Side-chain edits in a minibinder against tail tubular protein A

The site on tail tubular protein A from Krylovirinae posed a mixed chemical problem. Isoleucine side chains lay among acidic and basic groups and exposed loop backbone, so a binder had to cover nonpolar surface while accommodating the charges and hydrogen-bonding groups beside it. The starting design was a helical minibinder of 69 residues. All structures and outcomes described here were computed with a structural model and, though plausible, were not verified by experiment.

Target sequence: MLLLDAVNLILRKIGEIPVTSIDEQYSTLTIALPALEEARIRILSEGYWFNTYYQHTLQPEVSGEVFVPKDCLKFFPDDGAYVFNGKQGSASQTGDTFLRVPVVGRMIQDVPFDELPEVAQYAVAYSAAYDTYVSDIGDDDIAKNLMMRREEFLRQLNGDHTISRKQNSRQRKQVMRWRQSLRT

Starting binder sequence: DDDDEAYVRRYGRRIRIARRRYRDGRSDSDRASAVALLLRVLARALRYSGGDPELRQRFLRVMLRVARE

In silico complex, binder last:
């Protein structure tokens, strides 16, 4: 699904004329693009196989402060001694922001719409369409159909996430069994 | 043509939603919100018609029919 297709899904549902380009100054883009961005960030913030990085290292600045990258949605330090307040890390017990050491953890990354897996693009598109339709028109049979489509794609996205996690676990176990057989 | 028929059906549905919100309104603010929806729906339909007089007549006939119900 292209970003333009997602925009025009939203516009069609509320009765607006579709646009031919996202690069033009259509007033209706001020409705569709923010709704798509909000839905994308909300869905990505859950953390999926394609935007979650384990054992990611954040280096201290010259000042000793530790910040997340601009494209980081969430960062969960592996060590409970650290906590991140939005963009900046601090010591959990003291609140001291001058950590002066690298912090390792799990990072959830922001991903542009066009770089998402197709199932995630559909989940974002129908989430934005549902939210926009209910806010603008109301909760009717069309809204219910949009909600059902959203739930279907979210279920598929969660299923794909589970399959990806299981495949990675099997690959690690197969490599460990192979290495163990060589040692004996 | 098939797209036009689908649009006219959705337009009629949206007009009925606005009418229900108006009739069920408990305050002047609720009724004002219903009128605002009606005006948005009508403005979008007029833009969709692109000056086609037959589509404009269909949108008008649907509005009048819903008003009489």
């Amino acid at each position: 699904m292209l970003l333009l297709d997602a925009v025009n899904l939203i516009l069609r549902k509320i009765g607006e004329i579709p646009v031919t380009s996202i690069d033009e100054q259509y007033s209706t883009l001020t409705i569709a693009l923010p709704a798509l961005e909000e839905a994308r960030i909300r869905i990505l913030s859950e953390g999926y196989w394609f935007n979650t990085y384990y054992q990611h290292t954040l280096q201290p600045e010259v000042s000793g402060e530790v910040f997340v990258p601009k494209d980081c949605l969430k960062f969960f330090p592996d060590d409970g001694a650290y906590v991140f307040n939005g963009k900046q890390g601090s010591a959990s017990q003291t609140g001291d922001t001058f950590l002066r050491v690298p912090v390792v953890g799990r990072m959830i990354q922001d991903v542009p719409f066009d770089e998402l897996p197709e199932v995630a693009q559909y989940a974002v598109a129908y989430s934005a369409a549902y939210d926009t339709y209910v806010s603008d028109i109301g909760d009717d049979d069309i809204a219910k159909n949009l909600m059902m489509r959203r739930e279907e794609f979210l279920r598929q996205l969660n299923g794909d996430h589970t399959i990806s996690r299981k495949q990675n676990s099997r690959q690690r176990k197969q490599v460990m069994r192979w290495r163990q057989s060589l040692r004996t | 043509d098939d797209d036009d028929e689908a649009y006219v059906r959705r337009y009629g549905r949206r007009i009925r939603i606005a009418r229900r919100r108006y009739r069920d309104g408990r305050s002047d603010s609720d009724r004002a919100s219903a009128v605002a929806l009606l005006l948005r729906v009508l403005a979008r339909a007029l833009r969709y018609s692109g000056g086609d007089p037959e589509l404009r007549q269909r949108f008008l006939r649907v509005m009048l029919r819903v008003a009489r119900e």

Each variant was made from the running best, initially the starting design, and compared with it. Edits always refer to the binder.

1. The edit R65D reversed a charge in the binder's third helix, where Arg65 had no persistent contact with the target. Predicted binding was greatly reduced. The model could no longer place the binder reliably, a result the contacts did not explain, and Arg65 was retained.

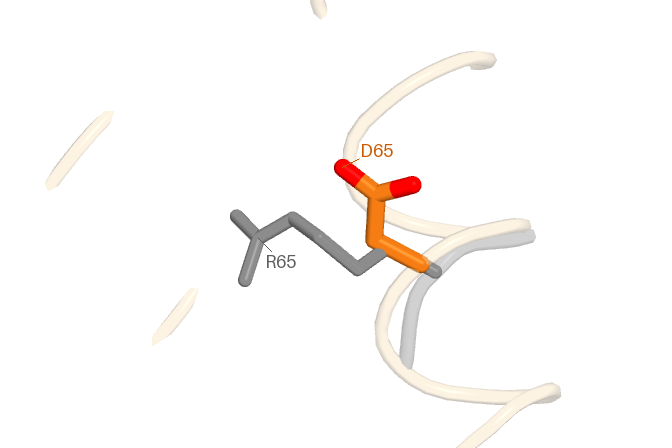
R65D overlaid on the earlier pose, with the old side chain gray and the new one orange; target residues, blue in these close-ups, are too distant to appear. Each close-up shows one of several predicted models, with close polar atoms joined by dashes; the description keeps to bonds found in a majority of the models.

2. R13K and R44K were introduced together. Binder Arg13 had rested on target Ile142, while Arg44 had lain across target Ile14, Gly15 and Glu16, hydrogen-bonded to the Ile14 backbone and formed salt bridges with Glu16 and Asp136. The pair sharply reduced predicted binding and was discarded. No dependable pose remained. Lysine keeps the charge but lacks the broad guanidinium group that can engage several partners at once, which may have mattered at position 44, although neither edit was isolated.

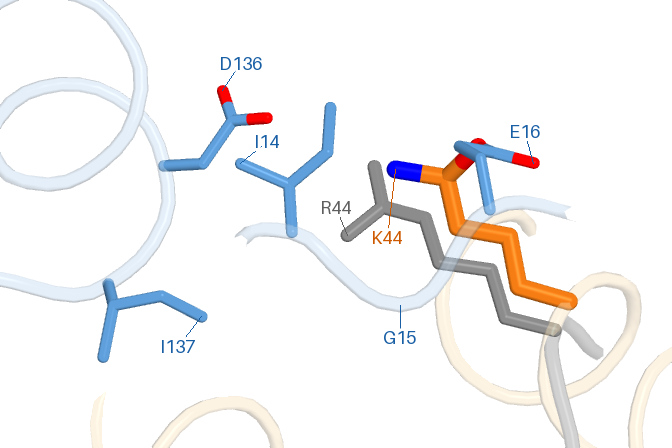
R44K beside target Ile14, Gly15, Glu16, Asp136 and Ile137.

3. R14Q replaced a first-helix arginine that had hydrogen-bonded to the backbone of target Lys13 and packed against Ile137. Predicted binding improved, and this variant became the running best. Gln14 preserved both interactions, and binder Arg10 gained a hydrogen bond to the backbone of target Arg12. A shorter, neutral side chain may have been easier to accommodate near the target's basic Arg12 and Lys13.

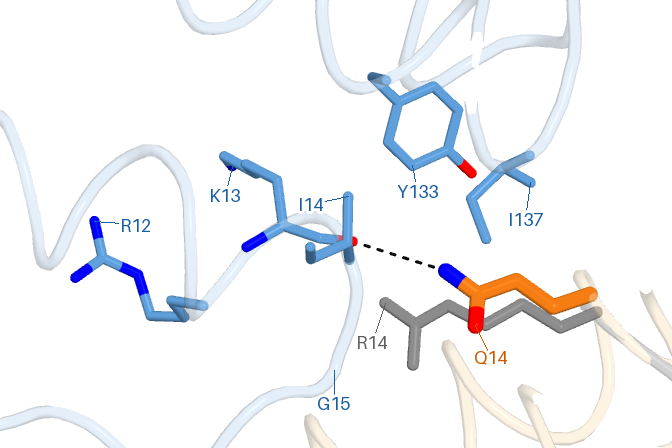
R14Q with target Arg12, Lys13, Tyr133 and Ile137 nearby.

4. S33E added an acid to the second helix, at a serine with no lasting target contact. With predicted binding essentially unchanged, the edit was not kept. Glu33 also stayed clear of the target, which probably accounted for the neutral result. Elsewhere, binder Tyr7 moved its backbone hydrogen bond from target Gly15 to Glu16, Tyr11 engaged Gly15, and Arg10 lost its packing on target Ile142.

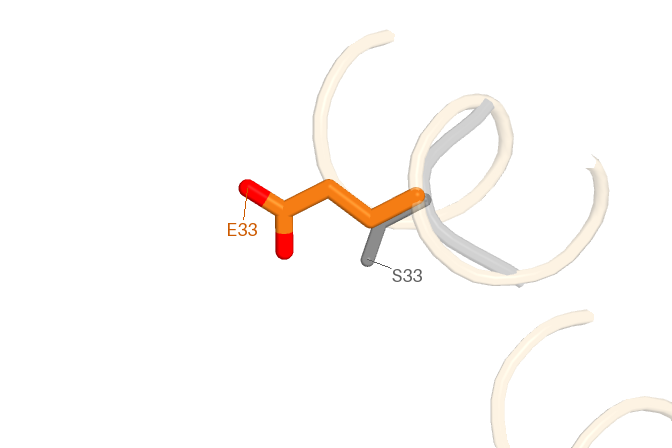
S33E, with no target residue close enough to be drawn.

5. This variant combined Y7F in the first helix with L37V in the second. Binder Tyr7 had packed on target Gly15 and hydrogen-bonded to its backbone, and Leu37 had leaned on target Ile137. A large reduction in predicted binding followed, so both edits were dropped. The model found no convincing arrangement of the complex. Removing the hydroxyl or shortening the leucine could have been responsible, and this variant could not distinguish them.

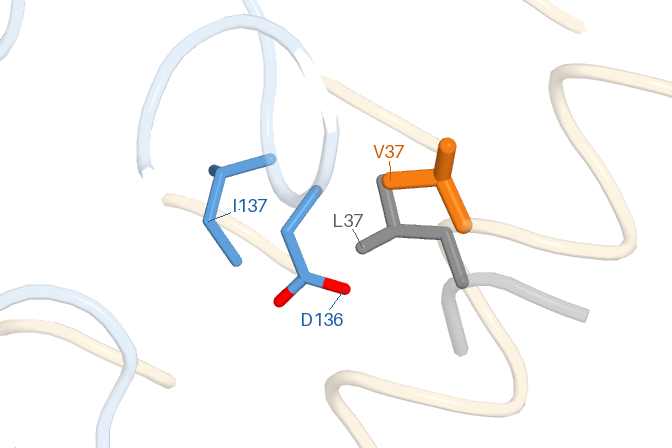
L37V next to target Asp136 and Ile137.

6. R68F put an aromatic ring near the binder's C terminus, where Arg68 had not consistently touched the target. Predicted binding was heavily reduced, and the arginine stayed. As with R65D, the pose became uncertain for no reason evident in the contacts, a caution against attributing every lost pose to a particular interaction.

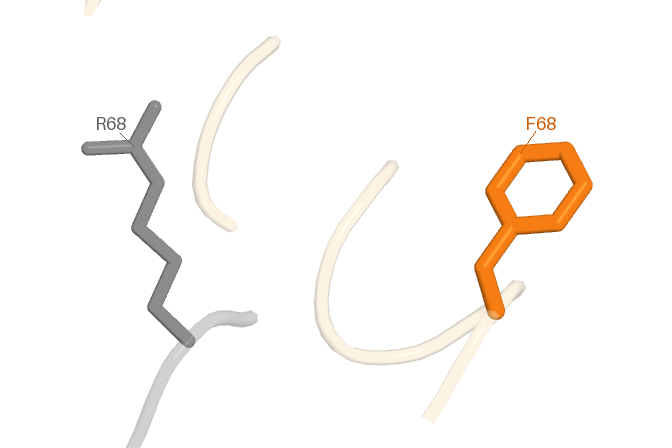
R68F overlaid on the earlier pose, with no target residue within drawing range.

7. Y7F was next made alone, removing the hydroxyl from the tyrosine that had packed on target Gly15 and bonded to its backbone. This edit greatly reduced predicted binding and was rejected. No reliable pose emerged even though the ring remained, suggesting that the hydroxyl helped to fix the first helix against the target loop. Y7F could thus have accounted for variant 5, leaving the effect of L37V unknown.

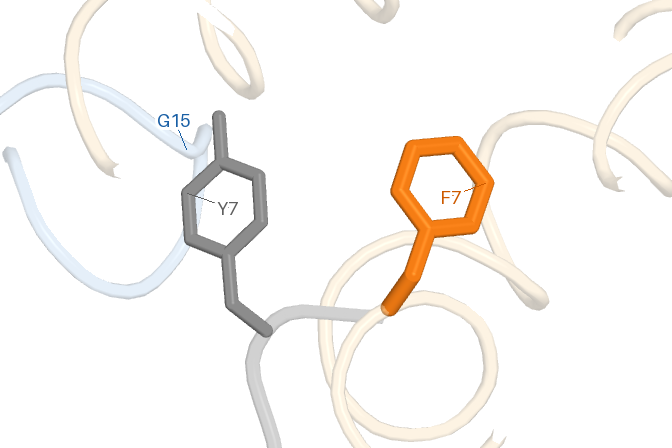
Y7F overlaid on the earlier pose, beside target Gly15.

8. I17R exchanged a first-helix isoleucine, which had packed against target Asp140, for arginine. Predicted binding was reduced by a wide margin, and Ile17 was kept. The binder had no well-defined placement. Although the neighboring aspartate offered a complementary charge, the position may have needed a compact nonpolar side chain.

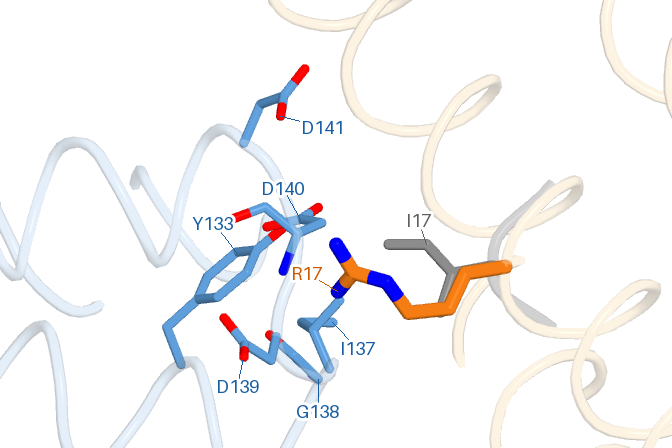
I17R near target Tyr133, Ile137, Gly138 and Asp139 to Asp141.

9. R47H altered the second-helix arginine that had formed a salt bridge with target Glu16. The variant showed much reduced predicted binding and was set aside. Its pose could not be assigned with confidence. Histidine is shorter and mostly uncharged at neutral pH, so it probably could not sustain the ion pair.

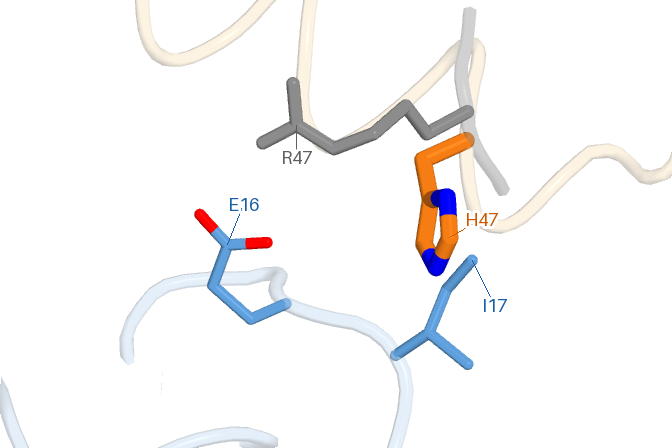
R47H facing target Glu16 and Ile17.

10. R10L and E54S were made together. Binder Arg10 had bonded to the backbone of target Arg12 and packed on Ile142, whereas Glu54, in the third helix, had no regular target partner. The combination improved predicted binding and was carried forward as the running best. Leu10 only grazed target Arg12, Lys13, Gly15 and Ile142, and Ser54 remained away from the interface. Binder Tyr7 switched its hydrogen bond to the Glu16 backbone, while Tyr11 packed on Gly15 and bonded to its backbone. That rearrangement had also occurred in variant 4 without benefit. Relief of charge repulsion near target Arg12 and Lys13 was a possible explanation, but neither edit could be credited separately.

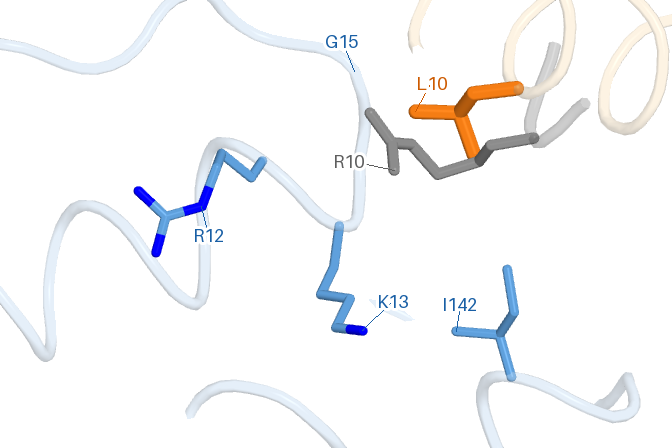
R10L among target Arg12, Lys13, Gly15 and Ile142.

11. R47Y substituted tyrosine for the arginine paired with target Glu16. Predicted binding was reduced, and the running best stood. Tyr47 packed on target Ile17, but this apparently did not compensate for the missing salt bridge.

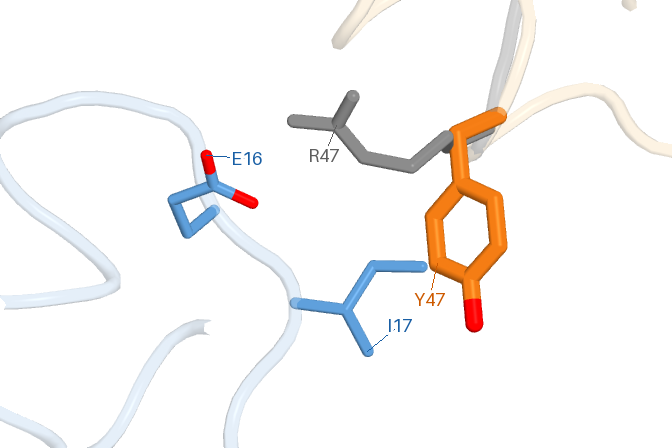
R47Y alongside target Glu16 and Ile17.

12. R47W placed a larger ring at the same position, again replacing the partner of target Glu16. Here predicted binding was severely reduced, and Arg47 was again retained. Trp47 reached target Ile17, while binder Arg44 lost its packing on target Ile14. The ring's bulk may have disturbed this neighbor, adding to the cost of the lost charge.

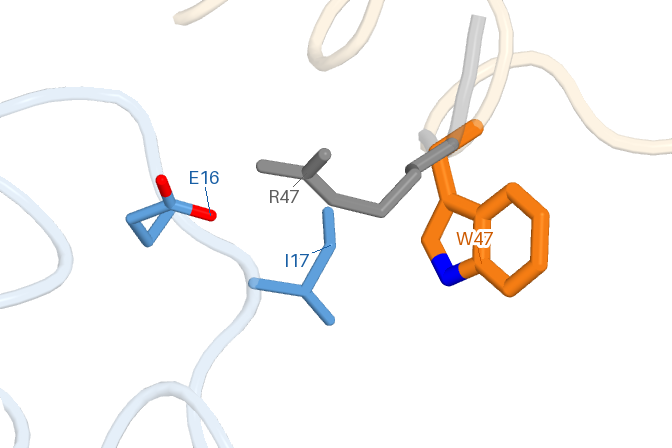
R47W adjacent to target Glu16 and Ile17.

13. Q14H changed the glutamine introduced earlier, whose remaining contact in the running best was packing on target Ile137. The edit improved predicted binding, giving a new running best. His14 packed against target Ile14, Tyr133 and Ile137 and hydrogen-bonded to Tyr133. Its compact ring probably suited this spot by covering nonpolar surface while offering a polar partner to the tyrosine.

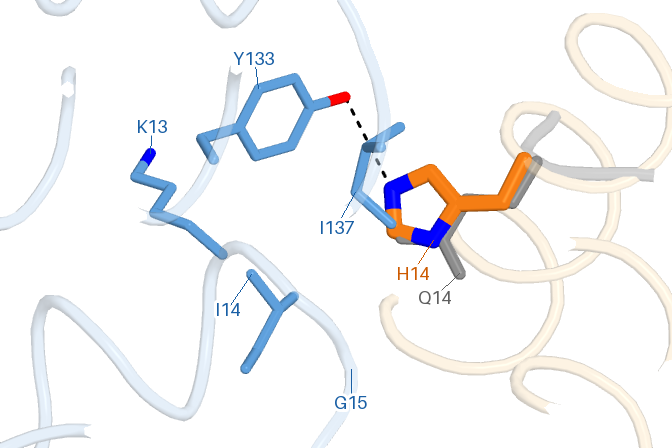
Q14H with target Ile14, Tyr133 and Ile137 around it.

14. L10D was combined with R47Y. Binder Leu10 had lightly brushed target Arg12, Lys13, Gly15 and Ile142, and Arg47 had paired with Glu16. Predicted binding was strongly reduced, and neither edit was adopted. Asp10 formed a salt bridge with target Arg12 and Tyr47 again met target Ile17, but binder Arg13 lost the salt bridge it had by then acquired with target Asp140. The reduction exceeded that for R47Y alone, hinting that Asp10 added a penalty, although the parent designs differed at position 14.

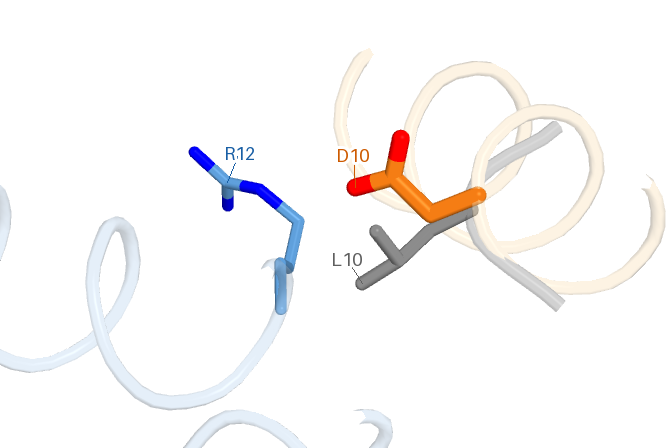
L10D near target Arg12, with the old binder overlaid on the new pose.

15. R13Y replaced the arginine that had paired with target Asp140 and packed on Ile142. Predicted binding was about the same, so the running best was kept. Tyr13 packed on both residues and hydrogen-bonded to Asp140 and the backbone of target Asp141. These interactions appeared to offset the lost salt bridge.

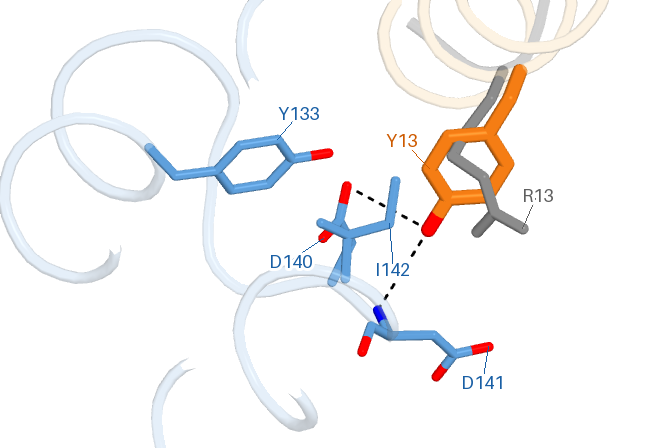
R13Y near target Tyr133, Asp140, Asp141 and Ile142.

The best design overall was variant 13, which differed from the start by R10L, R14H and E54S. Its predicted binding was greatly improved over the starting design, and its interface was modelled with confidence.

Final binder sequence: DDDDEAYVRLYGRHIRIARRRYRDGRSDSDRASAVALLLRVLARALRYSGGDPSLRQRFLRVMLRVARE

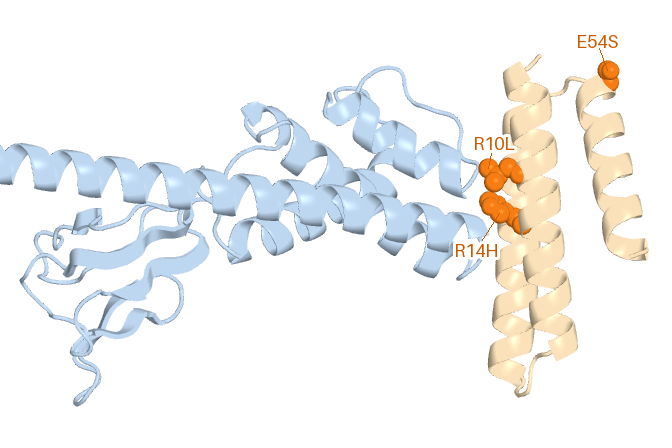
The final complex, with the target pale blue, the binder pale orange and side chains that differ from the start shown as orange spheres.

Taken together, the predictions favored a binder whose first two helices combined backbone hydrogen bonds, compact packing and well-placed positive charge. On the first helix, they favored tyrosines at positions 7 and 11 against target Gly15 and Glu16, histidine at 14 against target Ile14, Tyr133 and Ile137, and isoleucine at 17 against Asp140. Position 13 accepted arginine or tyrosine beside target Asp140 and Ile142, while leucine at 10 was favored only as tested, together with Ser54. On the second helix, the modelled interface relied on Arg47 at target Glu16 and Arg44 spanning Glu16 and Asp136. Binder Arg40 also paired with Asp136, Leu37 packed on target Ile137, and Arg21 bonded to the Ile137 backbone, although none of these, nor Tyr11 or Arg44, was edited alone. The predictions argued against removing the Tyr7 hydroxyl, placing arginine at 17, substituting a ring at 47, shortening both Arg13 and Arg44 to lysine and, less certainly, placing an acid at 10. They also disfavored R65D and R68F, despite their distance from the interface.